# Changing a nanobody against a MYND-type domain-containing protein

The target was a MYND-type domain-containing protein from Agaricomycetidae: MGKITDAEEQLKKAVSVRMENGPAYDAAVSVENLGQVHEVKGDLEEARRVRLSHPADIMVCGNYDCPGETFDRSQLLACSGCQSAFYCGRACQVKDWRARHKTFCKKRT

The starting binder was this nanobody, numbered sequentially rather than by an antibody scheme: QVQLVESGGGLVQAGGSLRLSCAVSGRTSMVTAMGWFRQAPGKEREFVAGIRRSSGSTYVADSAKGRFTISRDNAKNSVYLQMDSLKPEDTALYYCAATIFGLRSLLELAGLVLYWGQGTQVTVSS

Backbone model:
């Protein structure tokens, strides 16, 4: 699947540029999108690592329709199954579960 | 895997209308946003319109604003592009596109398209 690899490369560049030049929100969005790439590839451990690679006070909710902007890690709930996707609250977690995450989630042992 | 099949293209006189359809099959629950792009001969492919699956919010490129409308039918897993007041400049191969990534803005769709259709030709004669 060459397109997923191309998306991964573009997102790595976006993270690098935005972490250095901002805005912080755009950097956090790029990191979350990169985490989603790893979910699609089935690598939940890498998805978690990438999502947590940001400074703890610059993350976005895993639900892309979330009205909030950036969050501190302590404000986010992790998916209890995989521990690799993060949400600002249960409502957003349920929305992302139904829309996307249930397809990729794997129980953490 | 997601498959996209466009239909509804054809030949139309300037000022006329066409409605394009895009049928989505496969793991359709993975799709977060869809859109239409077009490519005229000798030009780069360009964004025309996008729609979010969950909210139904839309964005239409400036070149088509007021003339084209994107819509969806989630029950039929289909997306539509209503094209009115067509101009010869609208002549292009029109592609349906889909992503499985979250988008904060539909303008991001161009960089995050994962699935493309084969395209449907729209030809607008003067």
């Amino acid at each position: 699947m060459g397109k997923i690899t191309d998306a991964e490369e573009q997102l790595k560049k976006a993270v690098s540029v935005r972490m250095e030049n901002g805005p912080a929100y755009d950097a956090a969005v790029s990191v979350e999108n990169l985490g989603q790439v790893h979910e699609v590839k089935g690598d939940l451990e890498e998805a978690r690592r990438v999502r947590l690679s940001h400074p703890a006070d610059i993350m976005v909710c895993g639900n892309y329709d979330c009205p909030g902007e950036t969050f501190d890690r302590s404000q986010l709930l992790a998916c209890s199954g995989c521990q690799s996707a993060f949400y600002c609250g249960r409502a957003c977690q349920v929305k992302d579960w139904r829309a996307r995450h249930k397809t990729f989630c794997k129980k953490r042992t | 895997q997601v498959q996209l099949v466009e239909s509804g293209g054809g030949l139309v006189q300037a000022g006329g209308s066409l409605r394009l359809s895009c049928a989505v099959s496969g793991r359709t629950s993975m799709v977060t946003a869809m859109g239409w792009f077009r490519q005229a001969p000798g030009k780069e492919r360009e964004f025309v319109a996008g729609i979010r699956r969950s909210s139904g919010s839309t964005y239409v490129a400036d070149s088509a604003k007021g003339r084209f409308t994107i819509s969806r039918d989630n029950a039929k897993n289909s997306v539509y592009l209503q094209m009115d007041s067509l101009k010869p400049e609208d002549t292009a191969l029109y592609y349906c596109a889909a992503t499985i990534f979250g988008l904060r803005s539909l303008l991001e769709l161009a960089g995050l398209v994962l699935y493309w259709g084969q395209g449907t030709q729209v030809t607008v004669s003067s």

All structures and binding effects here were predicted, not measured, and may be mistaken.

Design 1. The change L114D replaced a leucine in the binder's CDR3 loop that lay against K3 and I4 of a target helix. The design was predicted to bind far worse, and the starting sequence remained the template. No reliable pose emerged. A short, charged aspartate was probably a poor substitute for leucine against the nonpolar I4, even with a lysine nearby.

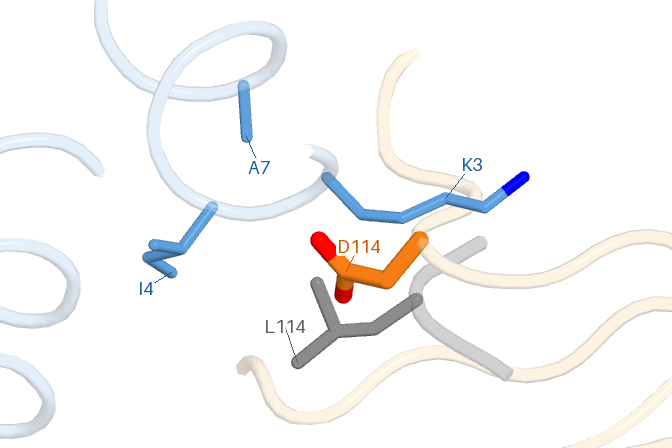
L114D near target K3, I4 and A7, with the old side chain in gray, the new one in orange and target residues in blue. Only one of the repeated predictions is pictured each time, with dashes for its possible hydrogen bonds; the description keeps to bonds found in a majority of the models.

Design 2. In CDR2, S54E replaced a serine that hydrogen-bonded to Y64 and D65 in a target loop. The modelled interface was about as good as before, so the template stood. The glutamate rested against target A99 instead, and binder T32 reached target R100. Either these contacts made up for the hydrogen bonds, or the bonds had contributed little.

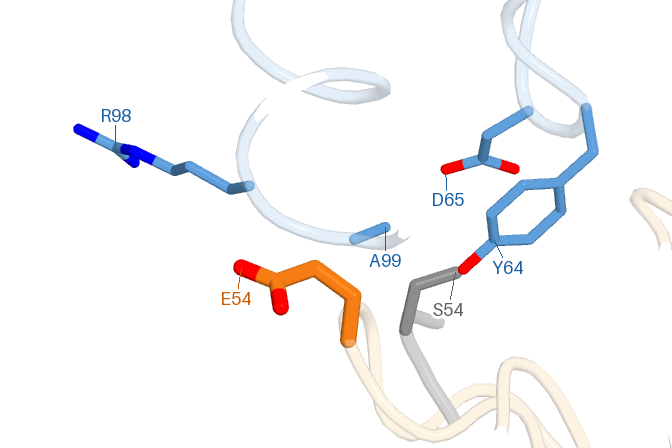
S54E with target Y64, D65, R98 and A99.

Design 3. R53Y+R104N exchanged two binder arginines. R53 in CDR2 only grazed target A99, whereas R104 in CDR3 lay against target Y25, V29, V60 and Y64, hydrogen-bonding to Y25 and to the backbone of C61, N63 and Y64. The pair was inferior by the score and was dropped. Its pose was uncertain. Asparagine lacks the reach of arginine, making R104N the likelier cause, although the changes were not separated.

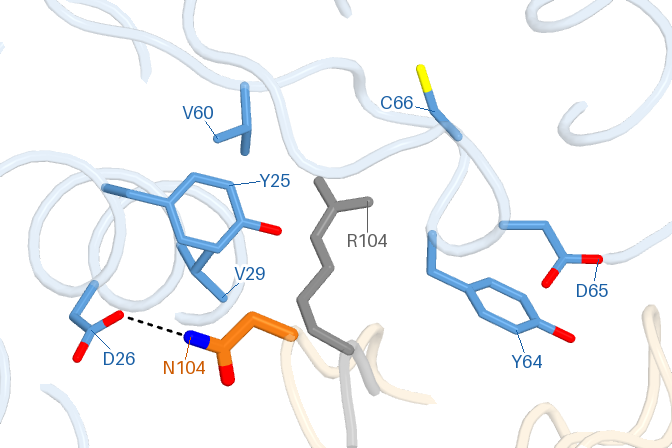
R104N with target Y25, V29, V60 and Y64.

Design 4. R53W altered only the arginine that brushed target A99. Predicted binding was essentially unchanged, and the template was retained. The tryptophan found no lasting contact, and binder R104 lost its bond to the target N63 backbone. Tolerance of an aromatic ring here added to the suspicion that R104N had been the trouble in design 3.

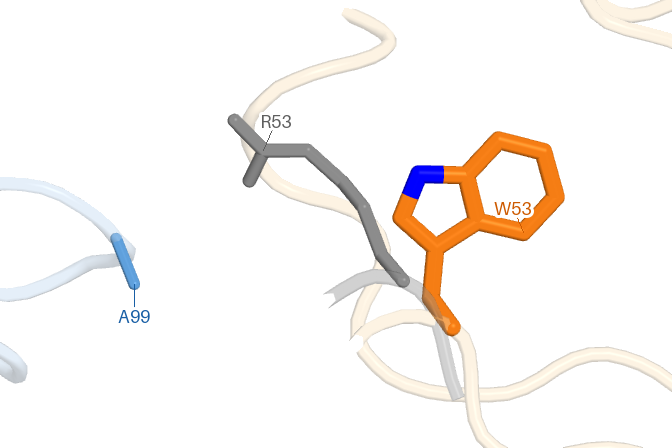
R53W beside target A99.

Design 5. G102K+L114Y changed two CDR3 residues: a glycine whose backbone hydrogen-bonded to target Q36, and the leucine against target K3 and I4. The modelled interface improved greatly, and this design became the template. The binder settled into a shifted pose. K102 lay against target V29 and Y64, bonding to the Y64 backbone and, through its own backbone, to N33. Y114 covered target G2 and I4. Binder I100 took over the bond to Q36 while leaving V40, and binder S29 engaged target A99. Lysine's long hydrocarbon stem and polar tip plausibly filled space that glycine had left empty, but the gain belonged to the pair.

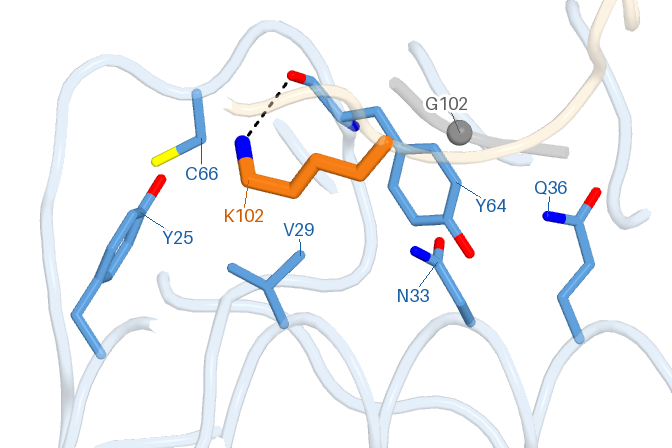
G102K with target V29, N33, Q36 and Y64.

Design 6. Y115D replaced a CDR3 tyrosine resting on M1 and G2 at the start of the target chain. The design was level with the template by the score and was not adopted. The aspartate made no persistent contact, and binder K102 replaced R104 against target Y25. Contact with the very tip of the chain apparently counted for little.

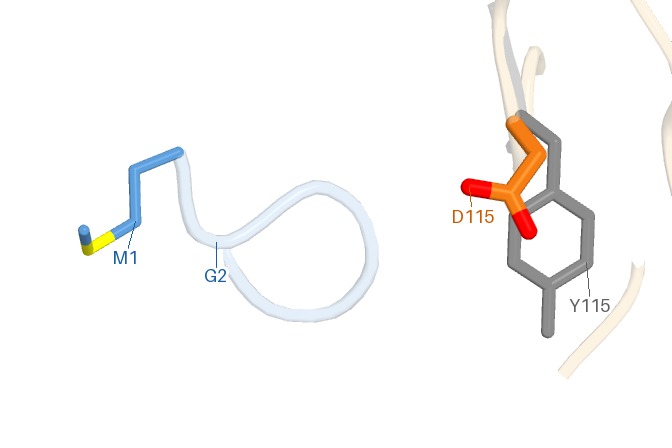
Y115D beside target M1 and G2.

Design 7. S29D+F101Y changed a CDR1 serine, which touched target A99 and bonded to its backbone, and a CDR3 phenylalanine set among target A7, L11, N33 and V37. This design was predicted to bind much worse and was discarded. The pose shifted, D29 lost touch with the target, and Y101 lay against target Q36, V37 and V40. Binder K102 also left V29. The added hydroxyl may have fitted badly in the ring's largely nonpolar site, though losing the serine's bond could also have contributed.

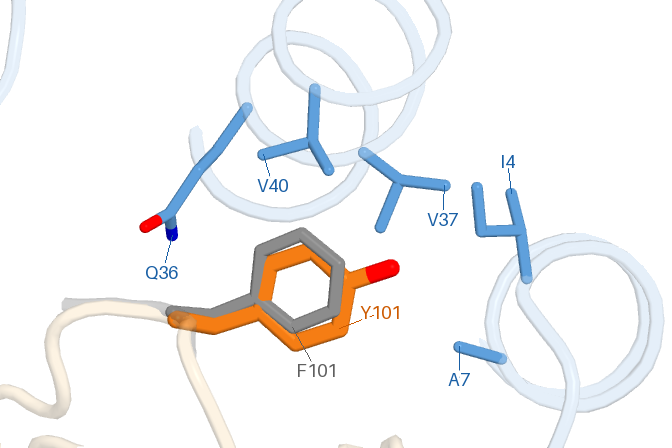
F101Y with target A7, Q36, V37 and V40, the old binder laid onto the new pose.

Design 8. M30Q+I100N put amides in place of two hydrophobic binder residues. M30 in CDR1 had touched target R100 and F104, and I100 in CDR3 had leaned on target Q36 while bonding to it through the backbone. The modelled interface deteriorated, so neither change was kept. Q30 retained only target R100, and N100 only its backbone bond. Reduced nonpolar contact was a likely cost, which a new hydrogen bond from binder Y114 to Q36 evidently did not repay.

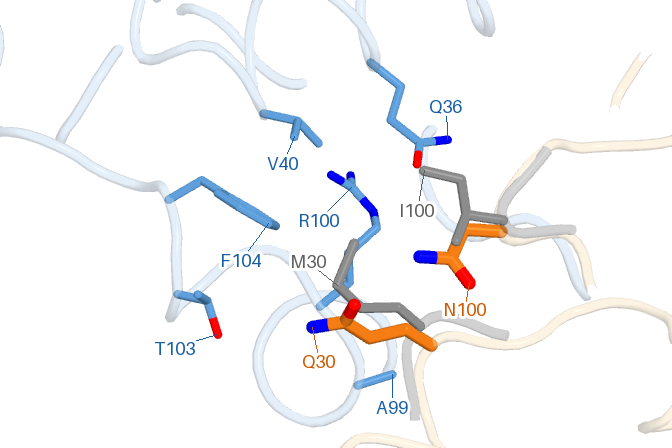
M30Q+I100N with target Q36, V40, R100 and F104.

Design 9. K102Q+G111R replaced the CDR3 lysine that engaged target V29, N33 and Y64, and a glycine in the same loop that skimmed target Q10. The result was inferior by the score, leaving the template in place. In a shifted pose, Q102 touched target Y64 and R100 and bonded through its backbone to Q36, but no longer reached V29. R111 lay along target Q10, L11 and A14, close to the positive R18. Charge repulsion, the loss of the lysine's contacts, or both could have been responsible.

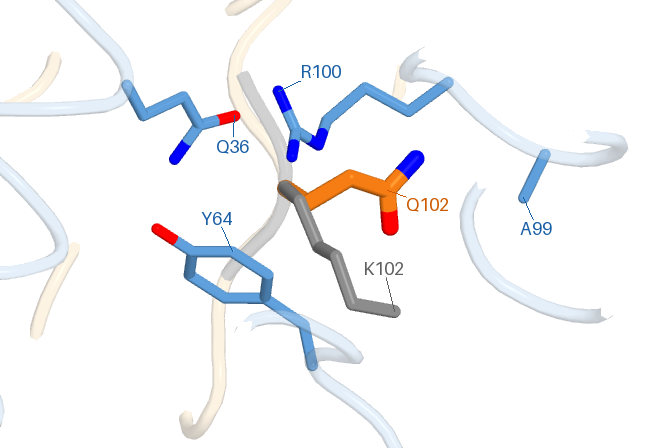
K102Q with target Q36, Y64, A99 and R100, the old binder superimposed on the new pose.

Design 10. F101Y+E108Q combined two CDR3 changes, at the ring among target A7, L11, N33 and V37 and at a glutamate in slight contact with target R18. Predicted binding was far worse, and the design was set aside. No dependable pose was found, so contacts could not explain the result. Tyrosine at 101 had now featured in two large losses, although removing a negative charge near R18 may also have mattered.

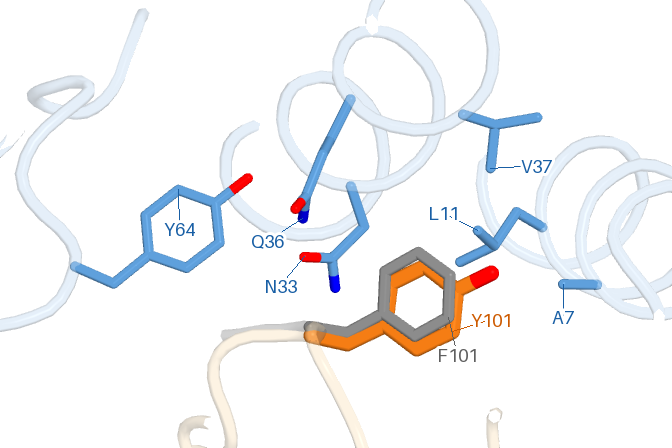
F101Y with target A7, L11, N33 and V37, the variant laid onto the template's pose.

Design 11. V31D+K102R changed a CDR1 valine with no regular target contact and the lysine against target V29 and Y64. The modelled interface deteriorated sharply, and the template stayed. D31 just reached target Y64. R102 kept V29, Y64 and the backbone bond to N33, added V60, and bonded to the backbone of C61 instead of Y64. These contacts did not account for so large a loss. Either the bulkier arginine or the new charge in CDR1 might have been at fault.

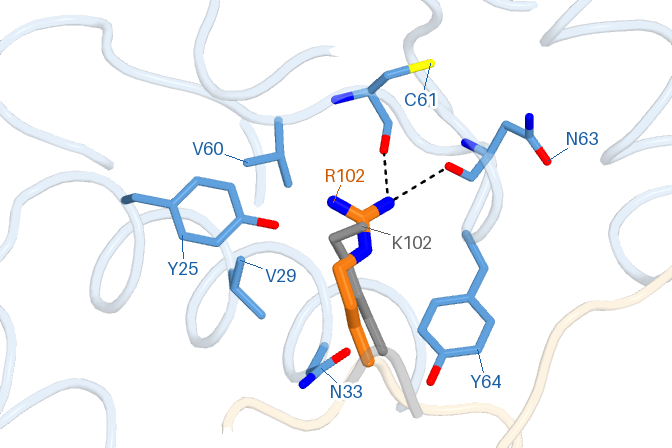
K102R with target V29, N33, V60, C61 and Y64.

Design 12. T32I replaced a CDR1 threonine that scarcely touched target Y64. The design was predicted to bind better and became the template. The isoleucine packed against the Y64 side chain, while binder K102 gained contact with target V60 and binder R27 bonded to target T103. Isoleucine is branched like threonine but larger and nonpolar, which probably suited the aromatic ring.

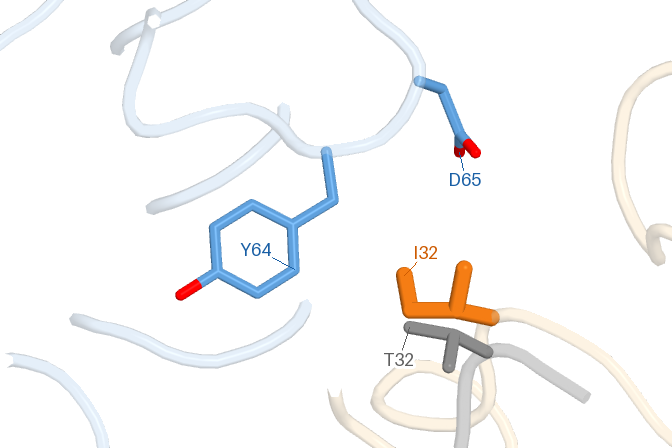
T32I beside target Y64 and D65.

Design 13. V31P+S55G changed residues in CDR1 and CDR2, neither of which had a stable contact with the target. The pair was superior by the score, and both changes passed into the template. The new residues made no steady contacts either, but binder R53 formed a salt bridge with target D65, while binder R27 left target T103 and M30 left target R100. The benefit was presumably indirect: proline restricts a backbone and glycine permits unusual turns, so either could have reshaped its loop.

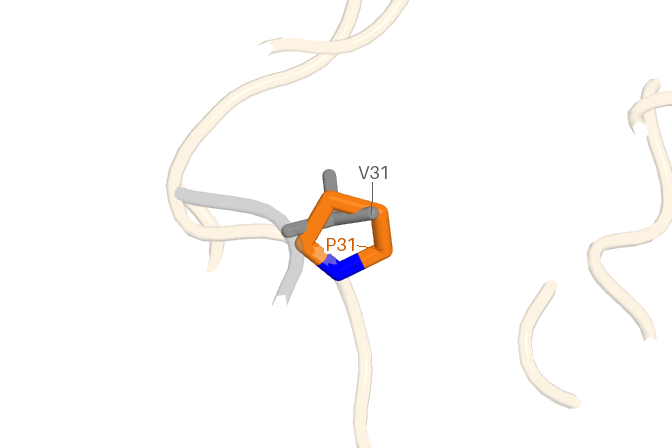
V31P, with no target residue close enough to be drawn.

Design 14. S54H replaced the CDR2 serine, which by now hydrogen-bonded to target D65 alone. The modelled interface neither improved nor deteriorated appreciably, and serine was kept. Histidine rested against D65 without the bond, suggesting again that this bond was dispensable.

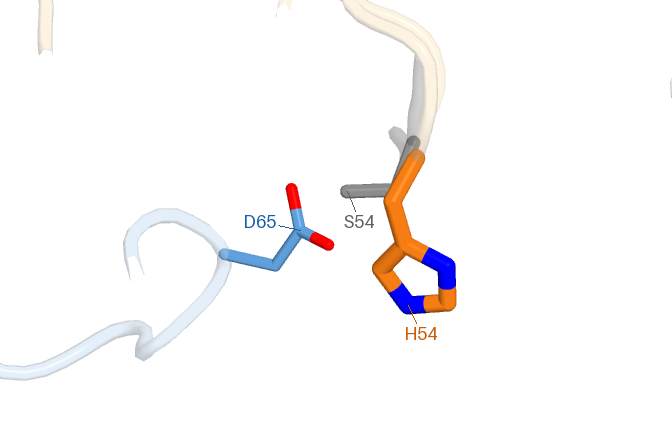
S54H beside target D65.

Design 15. I100L+F101M altered the neighbouring CDR3 residues that lay against target Q36 and, in the case of F101, also A7, L11, N33 and V37. The design was far inferior by the score and went no further. L100 kept only the backbone bond to Q36, and M101 touched only L11 and N33. Binder G111 also lost a backbone bond to target Q10. Both replacements were hydrophobic, so shape probably mattered as well as nonpolar character.

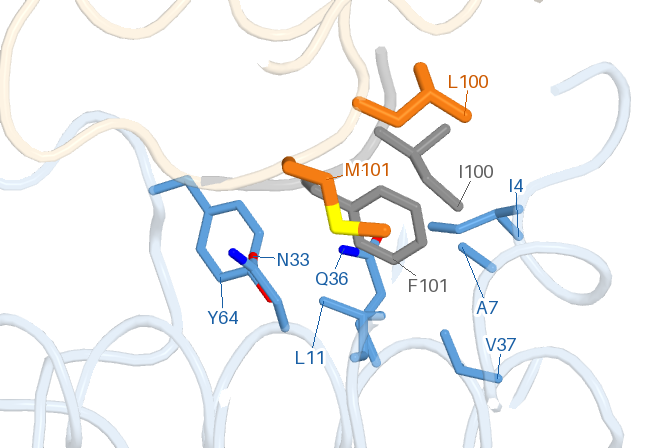
I100L+F101M with target A7, L11, N33, Q36 and V37.

Design 16. I100Y+L112P changed the isoleucine against target Q36 and a CDR3 leucine lightly touching target Q10, L11 and N33. Binding was predicted to be much worse, so the template was unchanged. Y100 held the backbone bond but not the packing on Q36. P112 touched L11, and the adjacent binder G111 lost its bond to Q10. Proline may have distorted the loop, or tyrosine may have fitted poorly where isoleucine had sat.

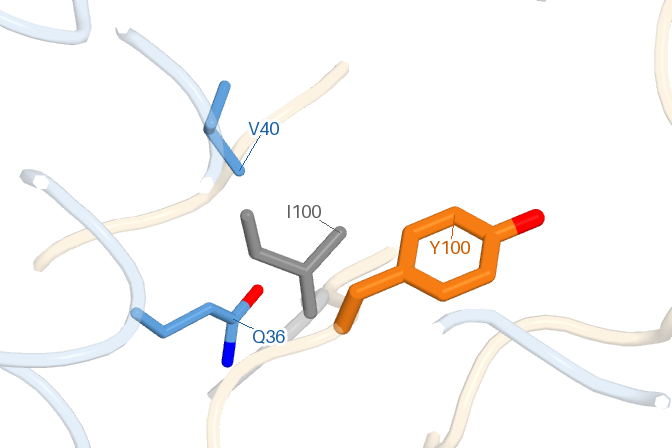
I100Y with target Q36 and V40.

Design 17. S54L put a nonpolar side chain in place of the serine bonded to target D65. The design was comparable to the template by the score and was not carried forward. Leucine simply lay against D65. With glutamate and histidine also tolerated, this position seemed to place few demands on its side chain.

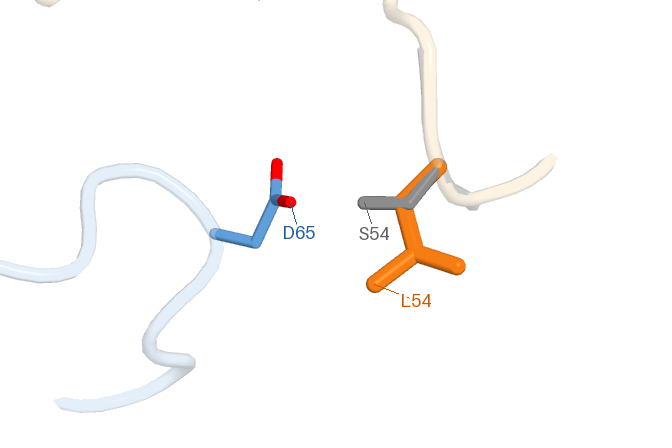
S54L beside target D65.

Design 18. Y114F removed the hydroxyl from the CDR3 tyrosine against target K3 and I4. Predicted binding stayed about the same, and tyrosine was retained. Phenylalanine made the same contacts. Taken with design 1, this suggested that the site called for a nonpolar surface and had little use for the hydroxyl.

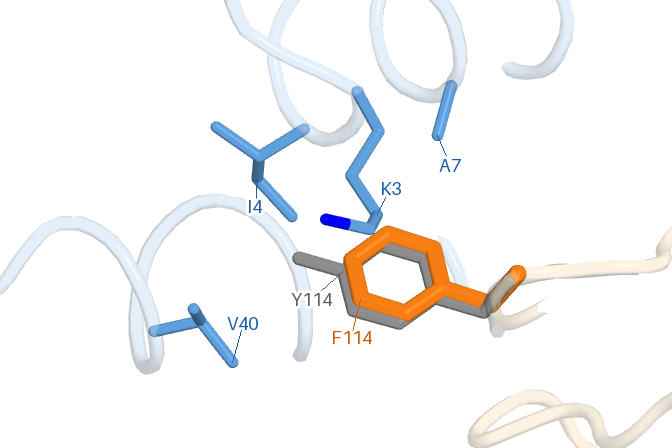
Y114F with target K3, I4, A7 and V40.

Design 19. F101Y+R104N changed the CDR3 ring among target A7, L11, N33, Q36 and V37, together with the binder arginine. R104 now lay along target Y25, D26 and V29, forming a salt bridge with D26 despite the nearby positive R18. The modelled interface deteriorated greatly, and the changes were rejected. Y101 kept its contacts except Q36, while N104 lost Y25 and had a hydrogen bond to D26 in place of the salt bridge. Both changes had appeared in earlier losses, and either could have contributed here.

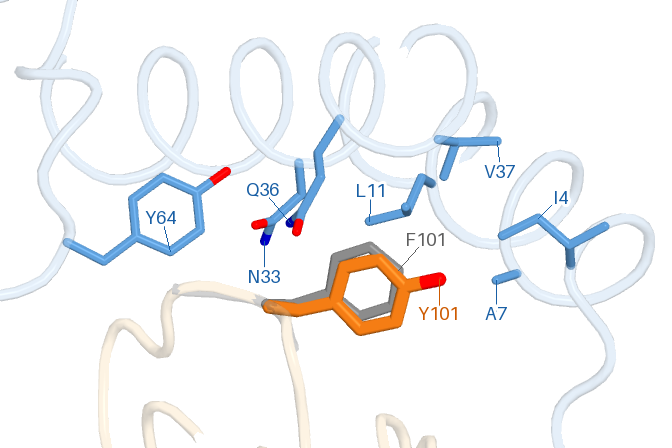
F101Y with target A7, L11, N33, Q36 and V37.

The best overall was design 13, which carried V31P+T32I+S55G+G102K+L114Y. Its interface was modelled with confidence, and it was predicted to bind far better than the starting nanobody.

Its sequence was: QVQLVESGGGLVQAGGSLRLSCAVSGRTSMPIAMGWFRQAPGKEREFVAGIRRSGGSTYVADSAKGRFTISRDNAKNSVYLQMDSLKPEDTALYYCAATIFKLRSLLELAGLVYYWGQGTQVTVSS

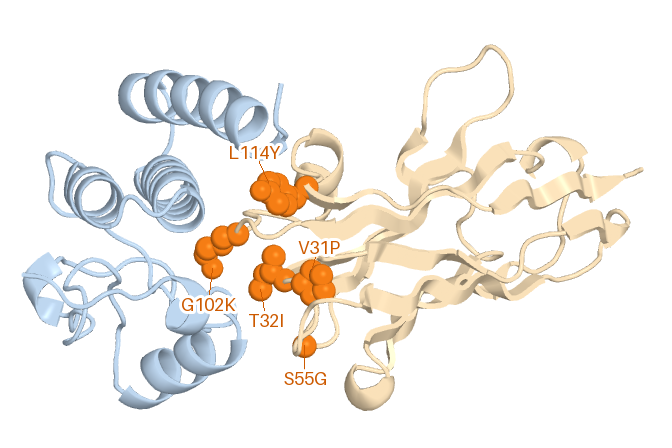
The final complex, with the target in pale blue, the binder in pale orange and side chains that differ from the start as orange spheres.

Against this target, the predictions favored an interface carried mainly by CDR3. They favored phenylalanine at binder 101 among target A7, L11 and V37, isoleucine at 100 against Q36, lysine at 102 reaching V29, V60 and Y64, and arginine at 104 beside Y25 and D26. These preferences all rested on paired changes. Single changes gave clearer evidence for a hydrophobic residue at 114 against target I4, with tyrosine and phenylalanine about equal, and for isoleucine over threonine at 32 against Y64. The pairing of P31 and G55 appeared to help indirectly. Salt bridges from binder R53 to target D65 and from binder E108 to target R18 completed the modelled interface, while positions 54 and 115 tolerated the substitutions tried.

The clearest thing to avoid was aspartate at binder 114. The predictions also disfavored every design that replaced F101, I100, K102 or R104, even conservatively. Arginine at 111 near target R18 and proline at 112 deserved caution too, although neither was tested alone.